How changes in a 65-residue minibinder alter its predicted fit to a peptidase domain

Target, a peptidase S24/S26A/S26B/S26C domain-containing protein from Chromatiaceae: MKLHHQQAVLGPDGCLAAALDDGEQVVLRVTGDCMTPDLQDRAKVRVARSRLFVPGDVVAFYSVHQHRLMMHRFLGYVRSHGQWKLMTMADRGVRPDPLVAWPGVLGRVVAQSDRAYQVAPGKRLLAVGRYIVFCSRLLARHR
Starting binder: MTKEEIYEKYVKEFEEALNAGAKEAPSLPPDGFSGIFFENDSTKEGKEKDLKKYKKFLAFYLSFL

The predicted pose of the binder on its target:
Amino acid sequence: MKLHHQQAVLGPDGCLAAALDDGEQVVLRVTGDCMTPDLQDRAKVRVARSRLFVPGDVVAFYSVHQHRLMMHRFLGYVRSHGQWKLMTMADRGVRPDPLVAWPGVLGRVVAQSDRAYQVAPGKRLLAVGRYIVFCSRLLARHR
Amino acid sequence: MTKEEIYEKYVKEFEEALNAGAKEAPSLPPDGFSGIFFENDSTKEGKEKDLKKYKKFLAFYLSFL
């Protein structure tokens, strides 16, 4: 009976696979300076659900390691323990974040301060380069 | 408290904040998503849209507790 499962959704479903349905957006406040100058501390950003990211996009996600929402640069996908995960990295950081599992992904930053957020081509090229470097380091560690 | 009781408590607190004219949602448990903005007008329809979005974020956040 599908109706009984749906009636329990207000309770401890514990598994809304994503916080946003397709087409939904939310405005959030950026915290910290890890993405400066592109995203300023305390700026308002609009996040849209996305099922596909390309290098250079900014992903909003919940970090189980930091116990908070984070917004970092997407570098690329990594297969880990039979699942596809996201490699992300702060613009001002020196190493990638712990890999991000899909249940923790909120979406992609699409606007800042009511203006569409456009990723500069240089930022995308840098993200690709970082992805190659850090994936190579992952492979070397698993020899 | 059960996750259902936490959910209902915080939804009620959000409704109270929204009706009182607050600009941001109350903190999520435990001190999670502060800074979610009410972005719709103060009409009944606008408040219902903001409340619907908050409910989704709260349910998502509770999935990690």

The site on the target is a mostly nonpolar surface with charges around it. The strand Q25 to V30 offers V26, V27 and L28 as well as a backbone edge for pairing. Beside it lie A19, L20, Y62, L69, G104 and L106. The charged residues are D21 and E24 on the acidic side, and R29, K44, R46 and R68 on the basic side. The starting binder lays a short strand along the target's strand, with F37 at its centre, and covers the nonpolar surface with a helix carrying K53, K56, F57, F60, Y61 and F64.

No binding was measured for anything described here; every structure and every effect is a computed prediction. Each mutant is compared with the reference, the best design so far, and replaces it only if it comes out ahead.

Q: The first mutant carries three changes: E39→S in a loop, and K53→R and F57→R on the second helix. How does it compare with the starting design?
A: It comes out far behind in the prediction, so the starting design stays the reference. In the reference, E39 forms a salt bridge with the target's R46, K53 hydrogen-bonds to the backbone of Q25, and F57 sits among A19, L20, V26 and L106. The mutant has no reliable modelled placement, so its new contacts cannot be read. A likely contributor is the charge that F57→R puts into a nonpolar pocket, though the three changes are not separated.

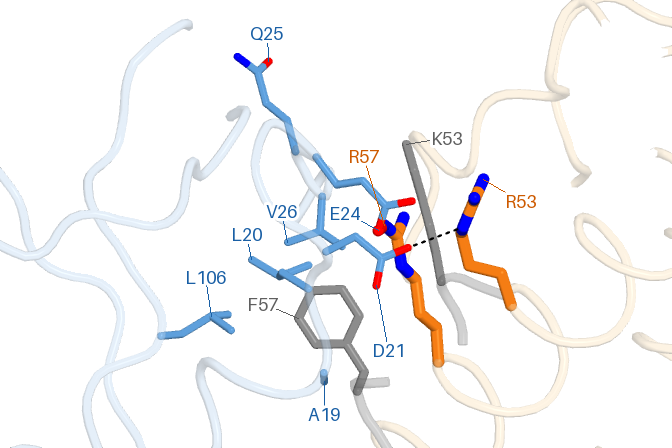
Close-up of F57→R and K53→R near the target's A19, L20, D21, E24, Q25, V26 and L106, with the old side chain gray, the new one orange and the target's residues blue. Here and below, any dashes link polar atoms that lie close in one sampled model; the description keeps to bonds found in a majority of the models.

Q: Next come F33→L in the loop before the binder's strand, and K53→N and Y61→E on the helix. What is the effect?
A: The mutant comes out level with the reference, which is kept. L33 still touches the target's L69 and adds Y62. N53 exchanges the bond to the Q25 backbone for one to E24, while E61 loses the contact Y61 had with Y62. The whole binder also shifts, and K56 gives up its salt bridge with E24. Gains and losses may simply offset each other.

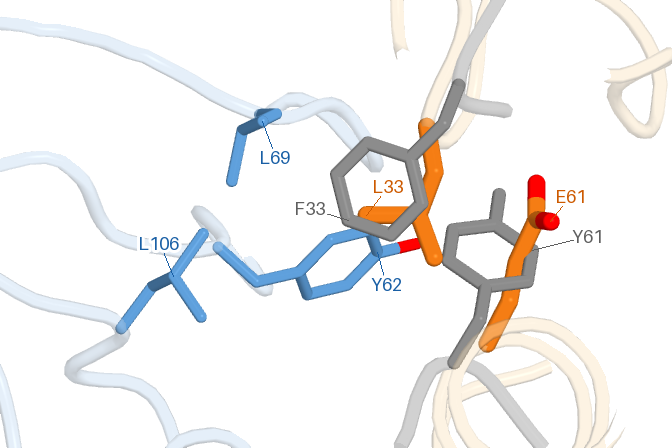
Close-up of F33→L and Y61→E near the target's Y62, L69 and L106.

Q: Two polar positions change together: E24→Y in a loop and K53→H on the helix. Does the mutant match the reference?
A: It comes out behind in the prediction, and the reference stands. E24 had paired with the target's R29, and K53 had bonded to the Q25 backbone. The mutant's pose is too uncertain to show what replaces them. Tyrosine lacks the negative charge that suited R29, which may be part of the loss.

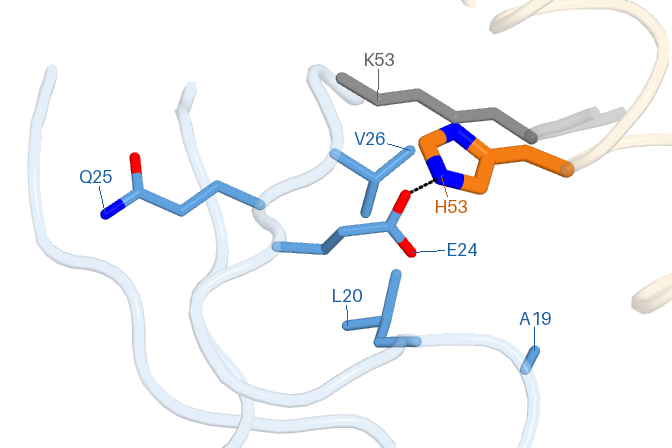
Close-up of K53→H near the target's A19, L20, E24, Q25 and V26.

Q: Methionine replaces two phenylalanines, F33→M in the loop and F60→M on the helix. How does the mutant fare?
A: Prediction puts it about even with the reference, so neither change is carried forward. M33 keeps its contact with the target's L69. M60 stays against A19 and gains A18, but leaves Y62, G104 and L106. The pose moves, and I36 and Y61 pick up V26 and L69. Methionine is also nonpolar, which may be why the swap is tolerated.

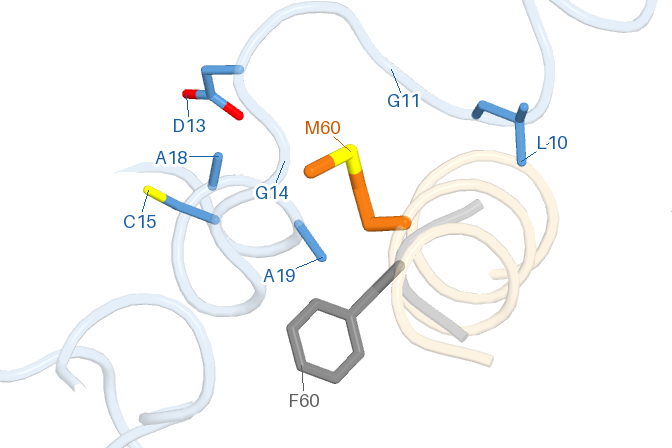
Close-up of F60→M near the target's L10, G11, D13, G14, C15, A18 and A19.

Q: L18→I lies on the first helix, away from the target, and I36→M lies on the strand. What do they do together?
A: There is no clear predicted gain or loss, and the reference remains. Residue 18 touches nothing on the target before or after. I36 has only slight contact with V26, V27 and L28, whereas M36 settles against L28. The pose shifts too: F60 trades A19 and G104 for G14 and C15, and K56 loses its bridge to E24. The better strand contact may be offset by those losses.

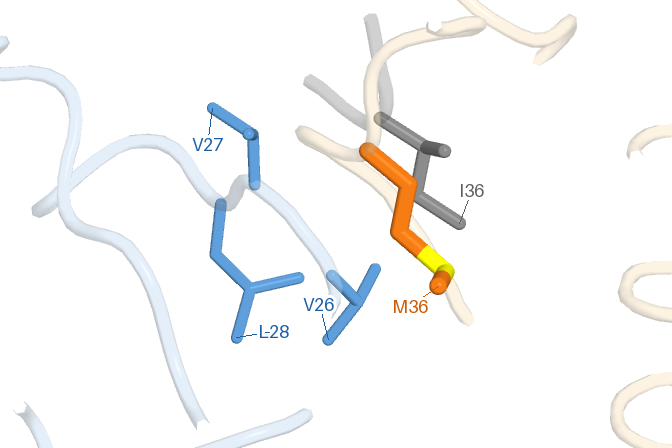
Close-up of I36→M near the target's V26, V27 and L28.

Q: Tyrosine now replaces phenylalanine at F33→Y and F64→Y, the second near the end of the helix. What follows?
A: The mutant is predicted to be on a par with the reference, which is not replaced. Y33 moves from the target's L69 to R68. Y64 keeps Y62 and V64 but leaves G104. In the shifted pose K56 loses its bridges to D21 and E24, while K53 gains one to E24. Tyrosine stays aromatic while adding a polar group, which may explain why little changes.

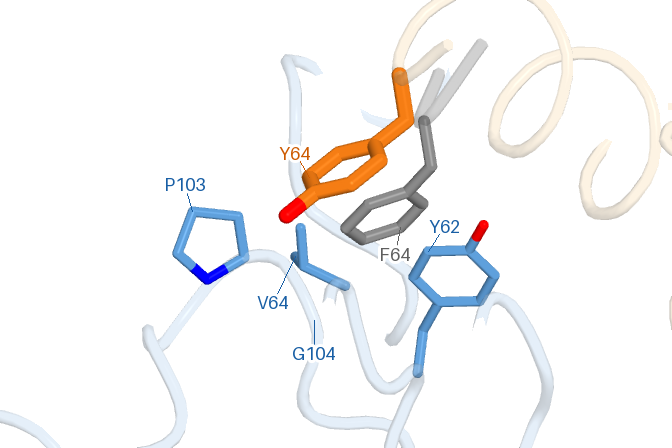
Close-up of F64→Y near the target's Y62, V64, P103 and G104.

Q: K3→F is on the first helix, while I36→R and F37→R put two arginines on the binder's strand. How does this mutant compare?
A: It falls far behind in the prediction, and the reference is unchanged. F37 had lain against the target's V27, L28, R29 and K44, with its backbone paired to V27. No dependable pose remains for the mutant. Positive charge beside nonpolar residues and the target's own R29 and K44 is a likely cause, though K3→F was changed as well.

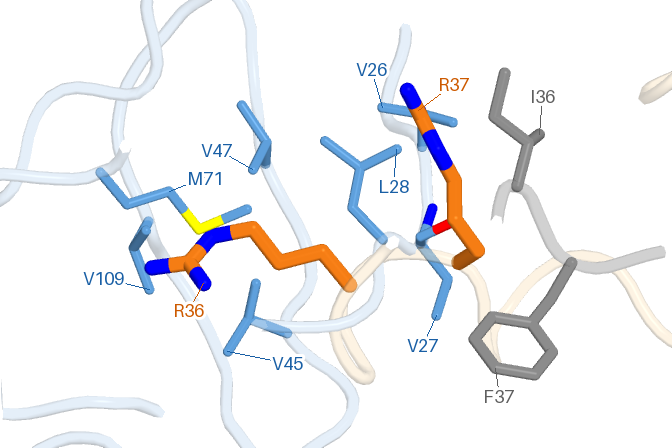
Close-up of F37→R and I36→R, with the mutant laid onto the earlier design's pose, near the target's V26, V27, L28, V45, V47, M71 and V109.

Q: F33→H and G35→S change the loop and the strand that follows it. What is the outcome?
A: The mutant comes out far ahead in the prediction and becomes the reference. H33 now bonds to the target's T31 through its backbone and to R68 through its side chain, which also lies against R68. S35 forms a backbone pair with R29, and the neighbouring S34 reaches V30 and L69. The helix gives up some contacts, F57 with L20 and V26 and F60 with Y62. The added hydrogen bonds probably help, but credit cannot be divided between the two changes.

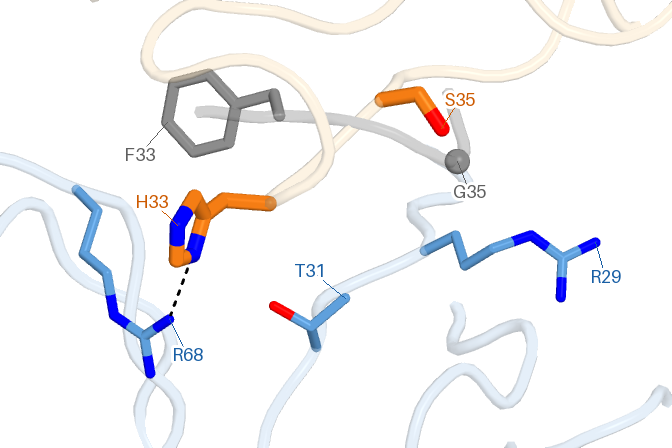
Close-up of F33→H and G35→S, with the old binder laid onto the new pose, near the target's R29, T31 and R68.

Q: Starting from that new reference, S34→L and I36→M alter two more strand residues. Do they help?
A: Yes, this is a further predicted gain, and both changes are carried forward. L34 sits against the target's L28 and L69, where S34 had touched V30 and L69. M36 keeps the contacts I36 had with V26 and L28. Binder residue D31 also gains a salt bridge with R68, and K53 now touches V26. A larger nonpolar side chain at 34 suits its nonpolar neighbours, a plausible reason for the gain.

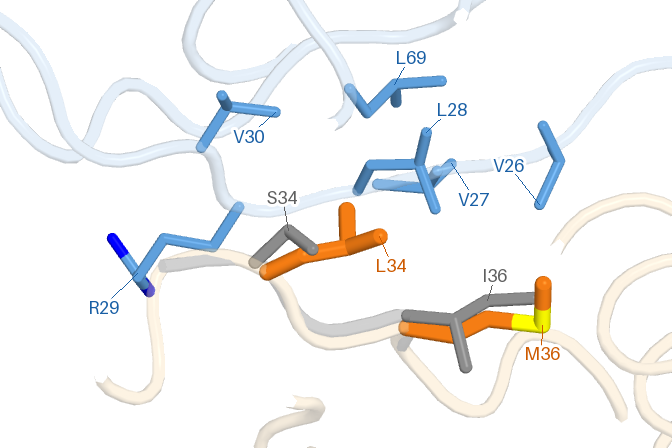
Close-up of S34→L and I36→M near the target's V26, V27, L28, R29, V30 and L69.

Q: Three changes follow: S35→T on the strand, F60→W on the helix and L65→A at the chain's end. Where does the mutant land?
A: It comes out ahead in the prediction and is the new reference. W60 keeps the target's A19, G104 and L106, adds Y62 and L69, and hydrogen-bonds to the backbone of P103. T35 retains the backbone pairing with R29, and A65 drops a slight contact with Y62. The bridge from D31 to R68 is lost. The larger aromatic at 60 is the likeliest source of the gain, though the trial does not isolate it.

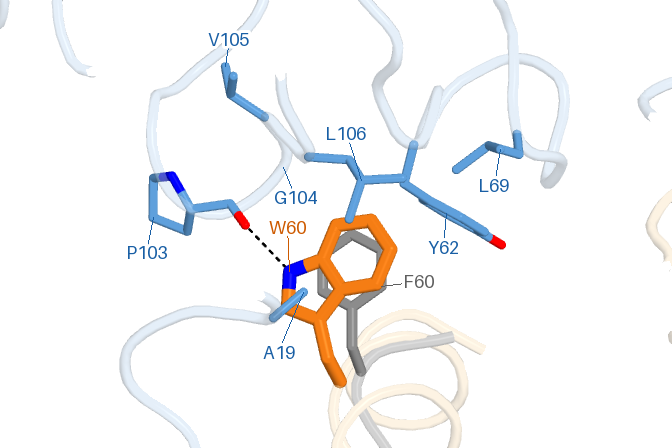
Close-up of F60→W near the target's A19, Y62, L69, P103, G104, V105 and L106.

Q: E4→G is on the first helix and F37→Q is at the centre of the strand. What happens?
A: The mutant comes out behind in the prediction, so F37 and E4 stay. Q37 keeps the backbone pairing with the target's V27 and still touches V27, L28 and K44, but no longer R29. Residue 4 meets no target residue either way. A polar side chain probably suits this largely nonpolar spot less well than phenylalanine.

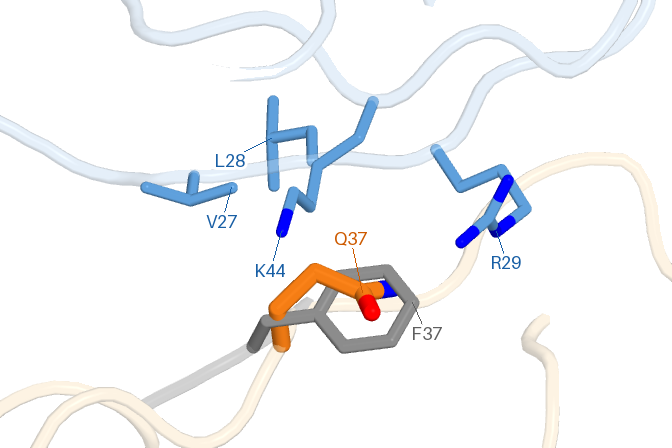
Close-up of F37→Q near the target's V27, L28, R29 and K44.

Q: E4→L, A59→N and Y61→D affect both helices. How is this mutant predicted to do?
A: It shows a large predicted loss, and the reference holds. Several contacts are actually gained: N59 touches the target's L10 and bonds to the backbone of G11, and D61 bonds to Y62. The pose shifts, however, and H33 loses its bond to the L69 backbone while K56 loses its bridge to D21. The contacts alone do not account for so large a drop.

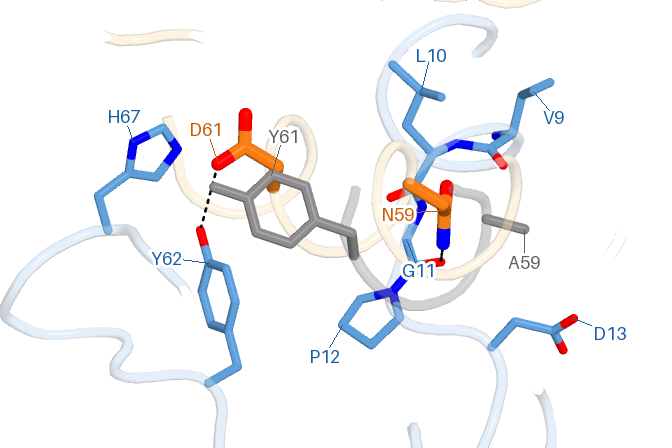
Close-up of A59→N and Y61→D near the target's V9, L10, G11, P12, D13, Y62 and H67.

Q: E4→R and Y7→F change the first helix, and F57→G removes a side chain from the second. What is the result?
A: The mutant comes out far behind, and none of the changes is kept. F57 had covered the target's L106; G57 touches nothing. F7 gains L10, and R4 grazes P12. Losing a large nonpolar side chain from the helix is a likely part of the cause, although all three changes arrive together.

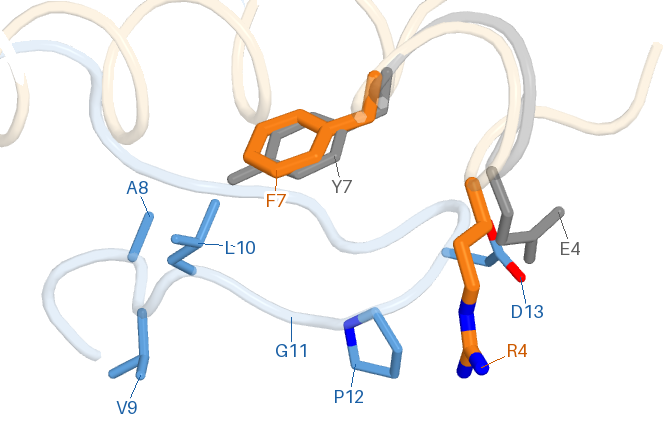
Close-up of Y7→F and E4→R near the target's A8, V9, L10, G11, P12 and D13.

Q: L34→F on the strand is combined with F57→M on the helix. Is the pair better or worse than the reference?
A: Much worse in the prediction, so L34 and F57 remain. Yet F34 keeps the target's L28 and L69 and adds V30, while M57 keeps L106 and adds L28. The visible losses are elsewhere: P30 leaves R68, and H33 loses its bond to the L69 backbone. These contacts only partly explain the result.

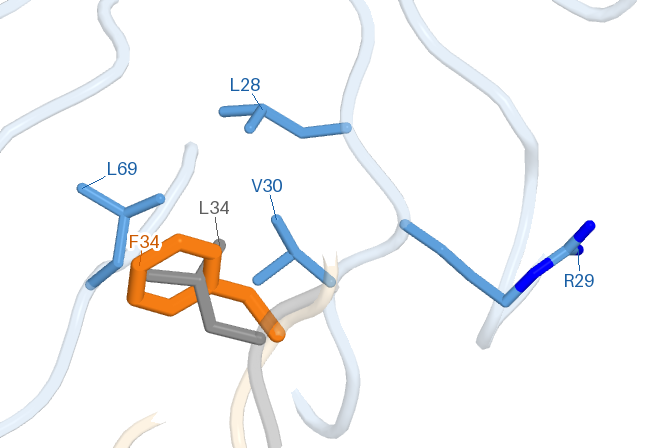
Close-up of L34→F near the target's L28, R29, V30 and L69.

Q: E39→M, A59→P and F64→D touch the loop after the strand and two helix positions. How does the mutant compare?
A: It comes out far behind in the prediction, leaving the reference in place. E39 had bridged the target's R46, A59 had lightly met G11, and F64 had rested against Y62, P103 and G104. No trustworthy placement survives to show their replacements. Proline fits poorly within a helix, one likely reason among three changes that cannot be told apart.

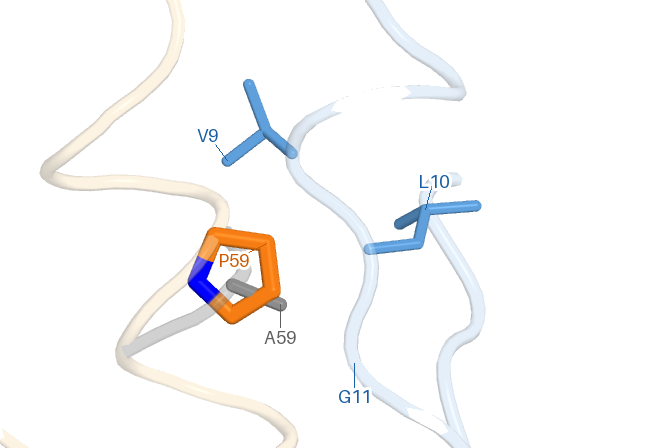
Close-up of A59→P, with the mutant laid onto the earlier design's pose, near the target's V9, L10 and G11.

Q: L62→F and S63→I sit on the helix but away from its contacts with the target. Do they matter?
A: The prediction shows no real difference, and the reference is retained. F62 touches nothing on the target, just like L62. I63 does reach Q6 and L16, and E4, Y7 and Y54 gain contacts as well. Extra contacts at the margin bring no clear benefit here, and nothing in the pose says why.

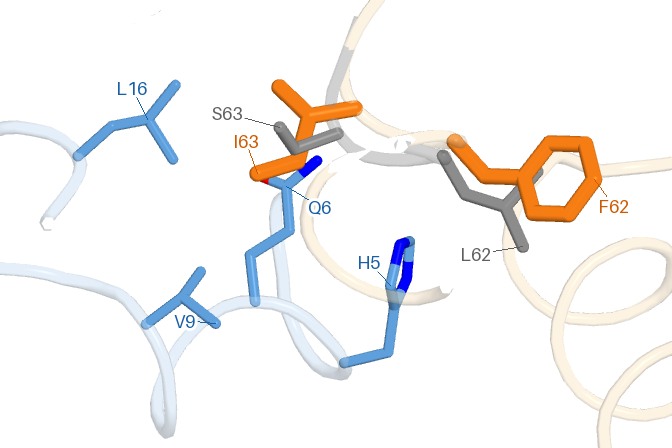
Close-up of S63→I and L62→F near the target's H5, Q6, V9 and L16.

Q: H33→F and W60→F put phenylalanine back at two positions where the starting design had it. What does that do?
A: It brings a large predicted loss, so H33 and W60 stay. F33 keeps the backbone pairing with the target's T31 and the contact with R68, but not the side-chain bond to the L69 backbone. F60 keeps A19, G104 and L106 but loses Y62, L69 and the bond to the P103 backbone. The lost polar bonds probably matter, though the share of each position is unknown.

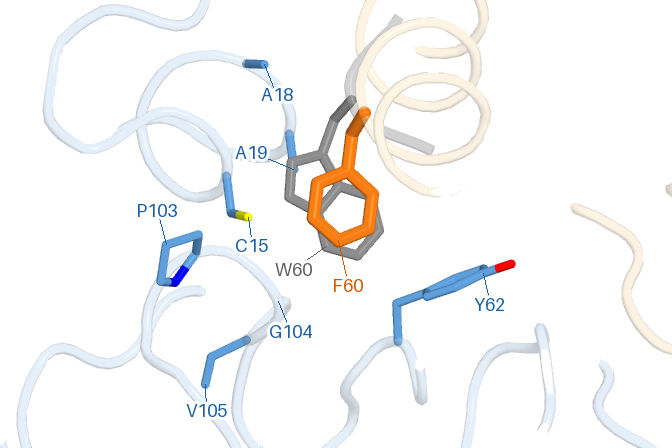
Close-up of W60→F near the target's C15, A18, A19, Y62, P103, G104 and V105.

Q: L34→I is on the strand, K56→W on the helix and A65→V at the chain's end. How do they fare together?
A: The mutant lands far behind in the prediction and is set aside. I34 keeps the target's L69 but loses L28. W56 gives up the salt bridges with D21 and E24 and lies instead against A19, L20, R49 and L106, while W60 leaves A19. Losing a positive charge beside two acids is one plausible reason, but the changes are not separated.

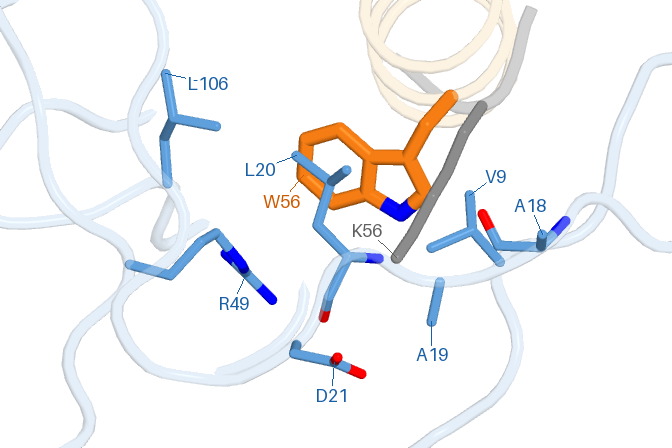
Close-up of K56→W near the target's V9, A18, A19, L20, D21, R49 and L106.

Q: Finally, T35→I on the strand is paired with L62→F on the helix. What is the outcome?
A: The mutant is level with the reference in the prediction, so the reference stands. I35 keeps the backbone pairing with the target's R29, and residue 62 again touches nothing. F64 loses P103, while K53 and Y54 gain E24 and V26. The unchanged backbone pairing may be why the side chain at 35 matters little here.

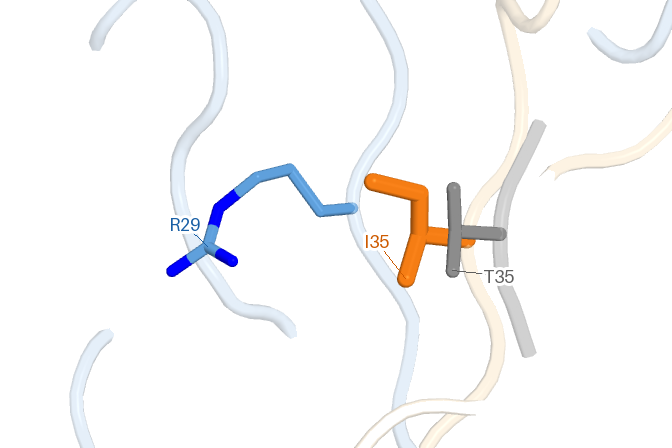
Close-up of T35→I near the target's R29.

The best design overall is therefore the mutant that brought in S35→T, F60→W and L65→A, on top of the earlier H33, L34 and M36. It is predicted to be far better than the starting design.
Final binder: MTKEEIYEKYVKEFEEALNAGAKEAPSLPPDGHLTMFFENDSTKEGKEKDLKKYKKFLAWYLSFA

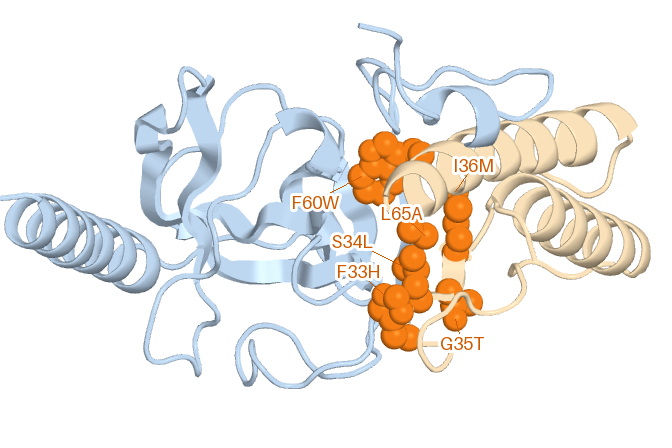
The whole final complex, with the target pale blue, the binder pale orange and the side chains that differ from the start as orange spheres.

What does this target want from a binder? The predictions favor a strand that pairs with the target's strand through its backbone, with F37 at its centre. Arginine or glutamine at 37 appears only in mutants that come out behind. Nonpolar side chains also suit 34 and 36: leucine and methionine arrive together in a predicted gain, and the mutants with phenylalanine or isoleucine at 34 do much worse, though each carries other changes. Position 35 seems to need its backbone pairing more than any particular side chain.

At 33, histidine is favored for its hydrogen bonds and its contact with R68; leucine, methionine and tyrosine brought no gain in the starting design. At 60, tryptophan is favored for its broad nonpolar contact and its bond to the P103 backbone. Both readings rest on combined changes. Position 57 is best left as phenylalanine, since arginine, glycine and methionine there all occur in mutants with large predicted losses.

Around the edge, charge should complement the target: E39 faces R46, and K56 faces D21 and E24. Replacing either residue coincides with a large predicted loss, again never in isolation. K53 is less clear, because asparagine was tolerated in one combination while arginine and histidine appeared in losing ones. The predictions advise against charge in the nonpolar centre and proline in the helix, and they suggest that extra contacts at the margin are no substitute for a well-kept core.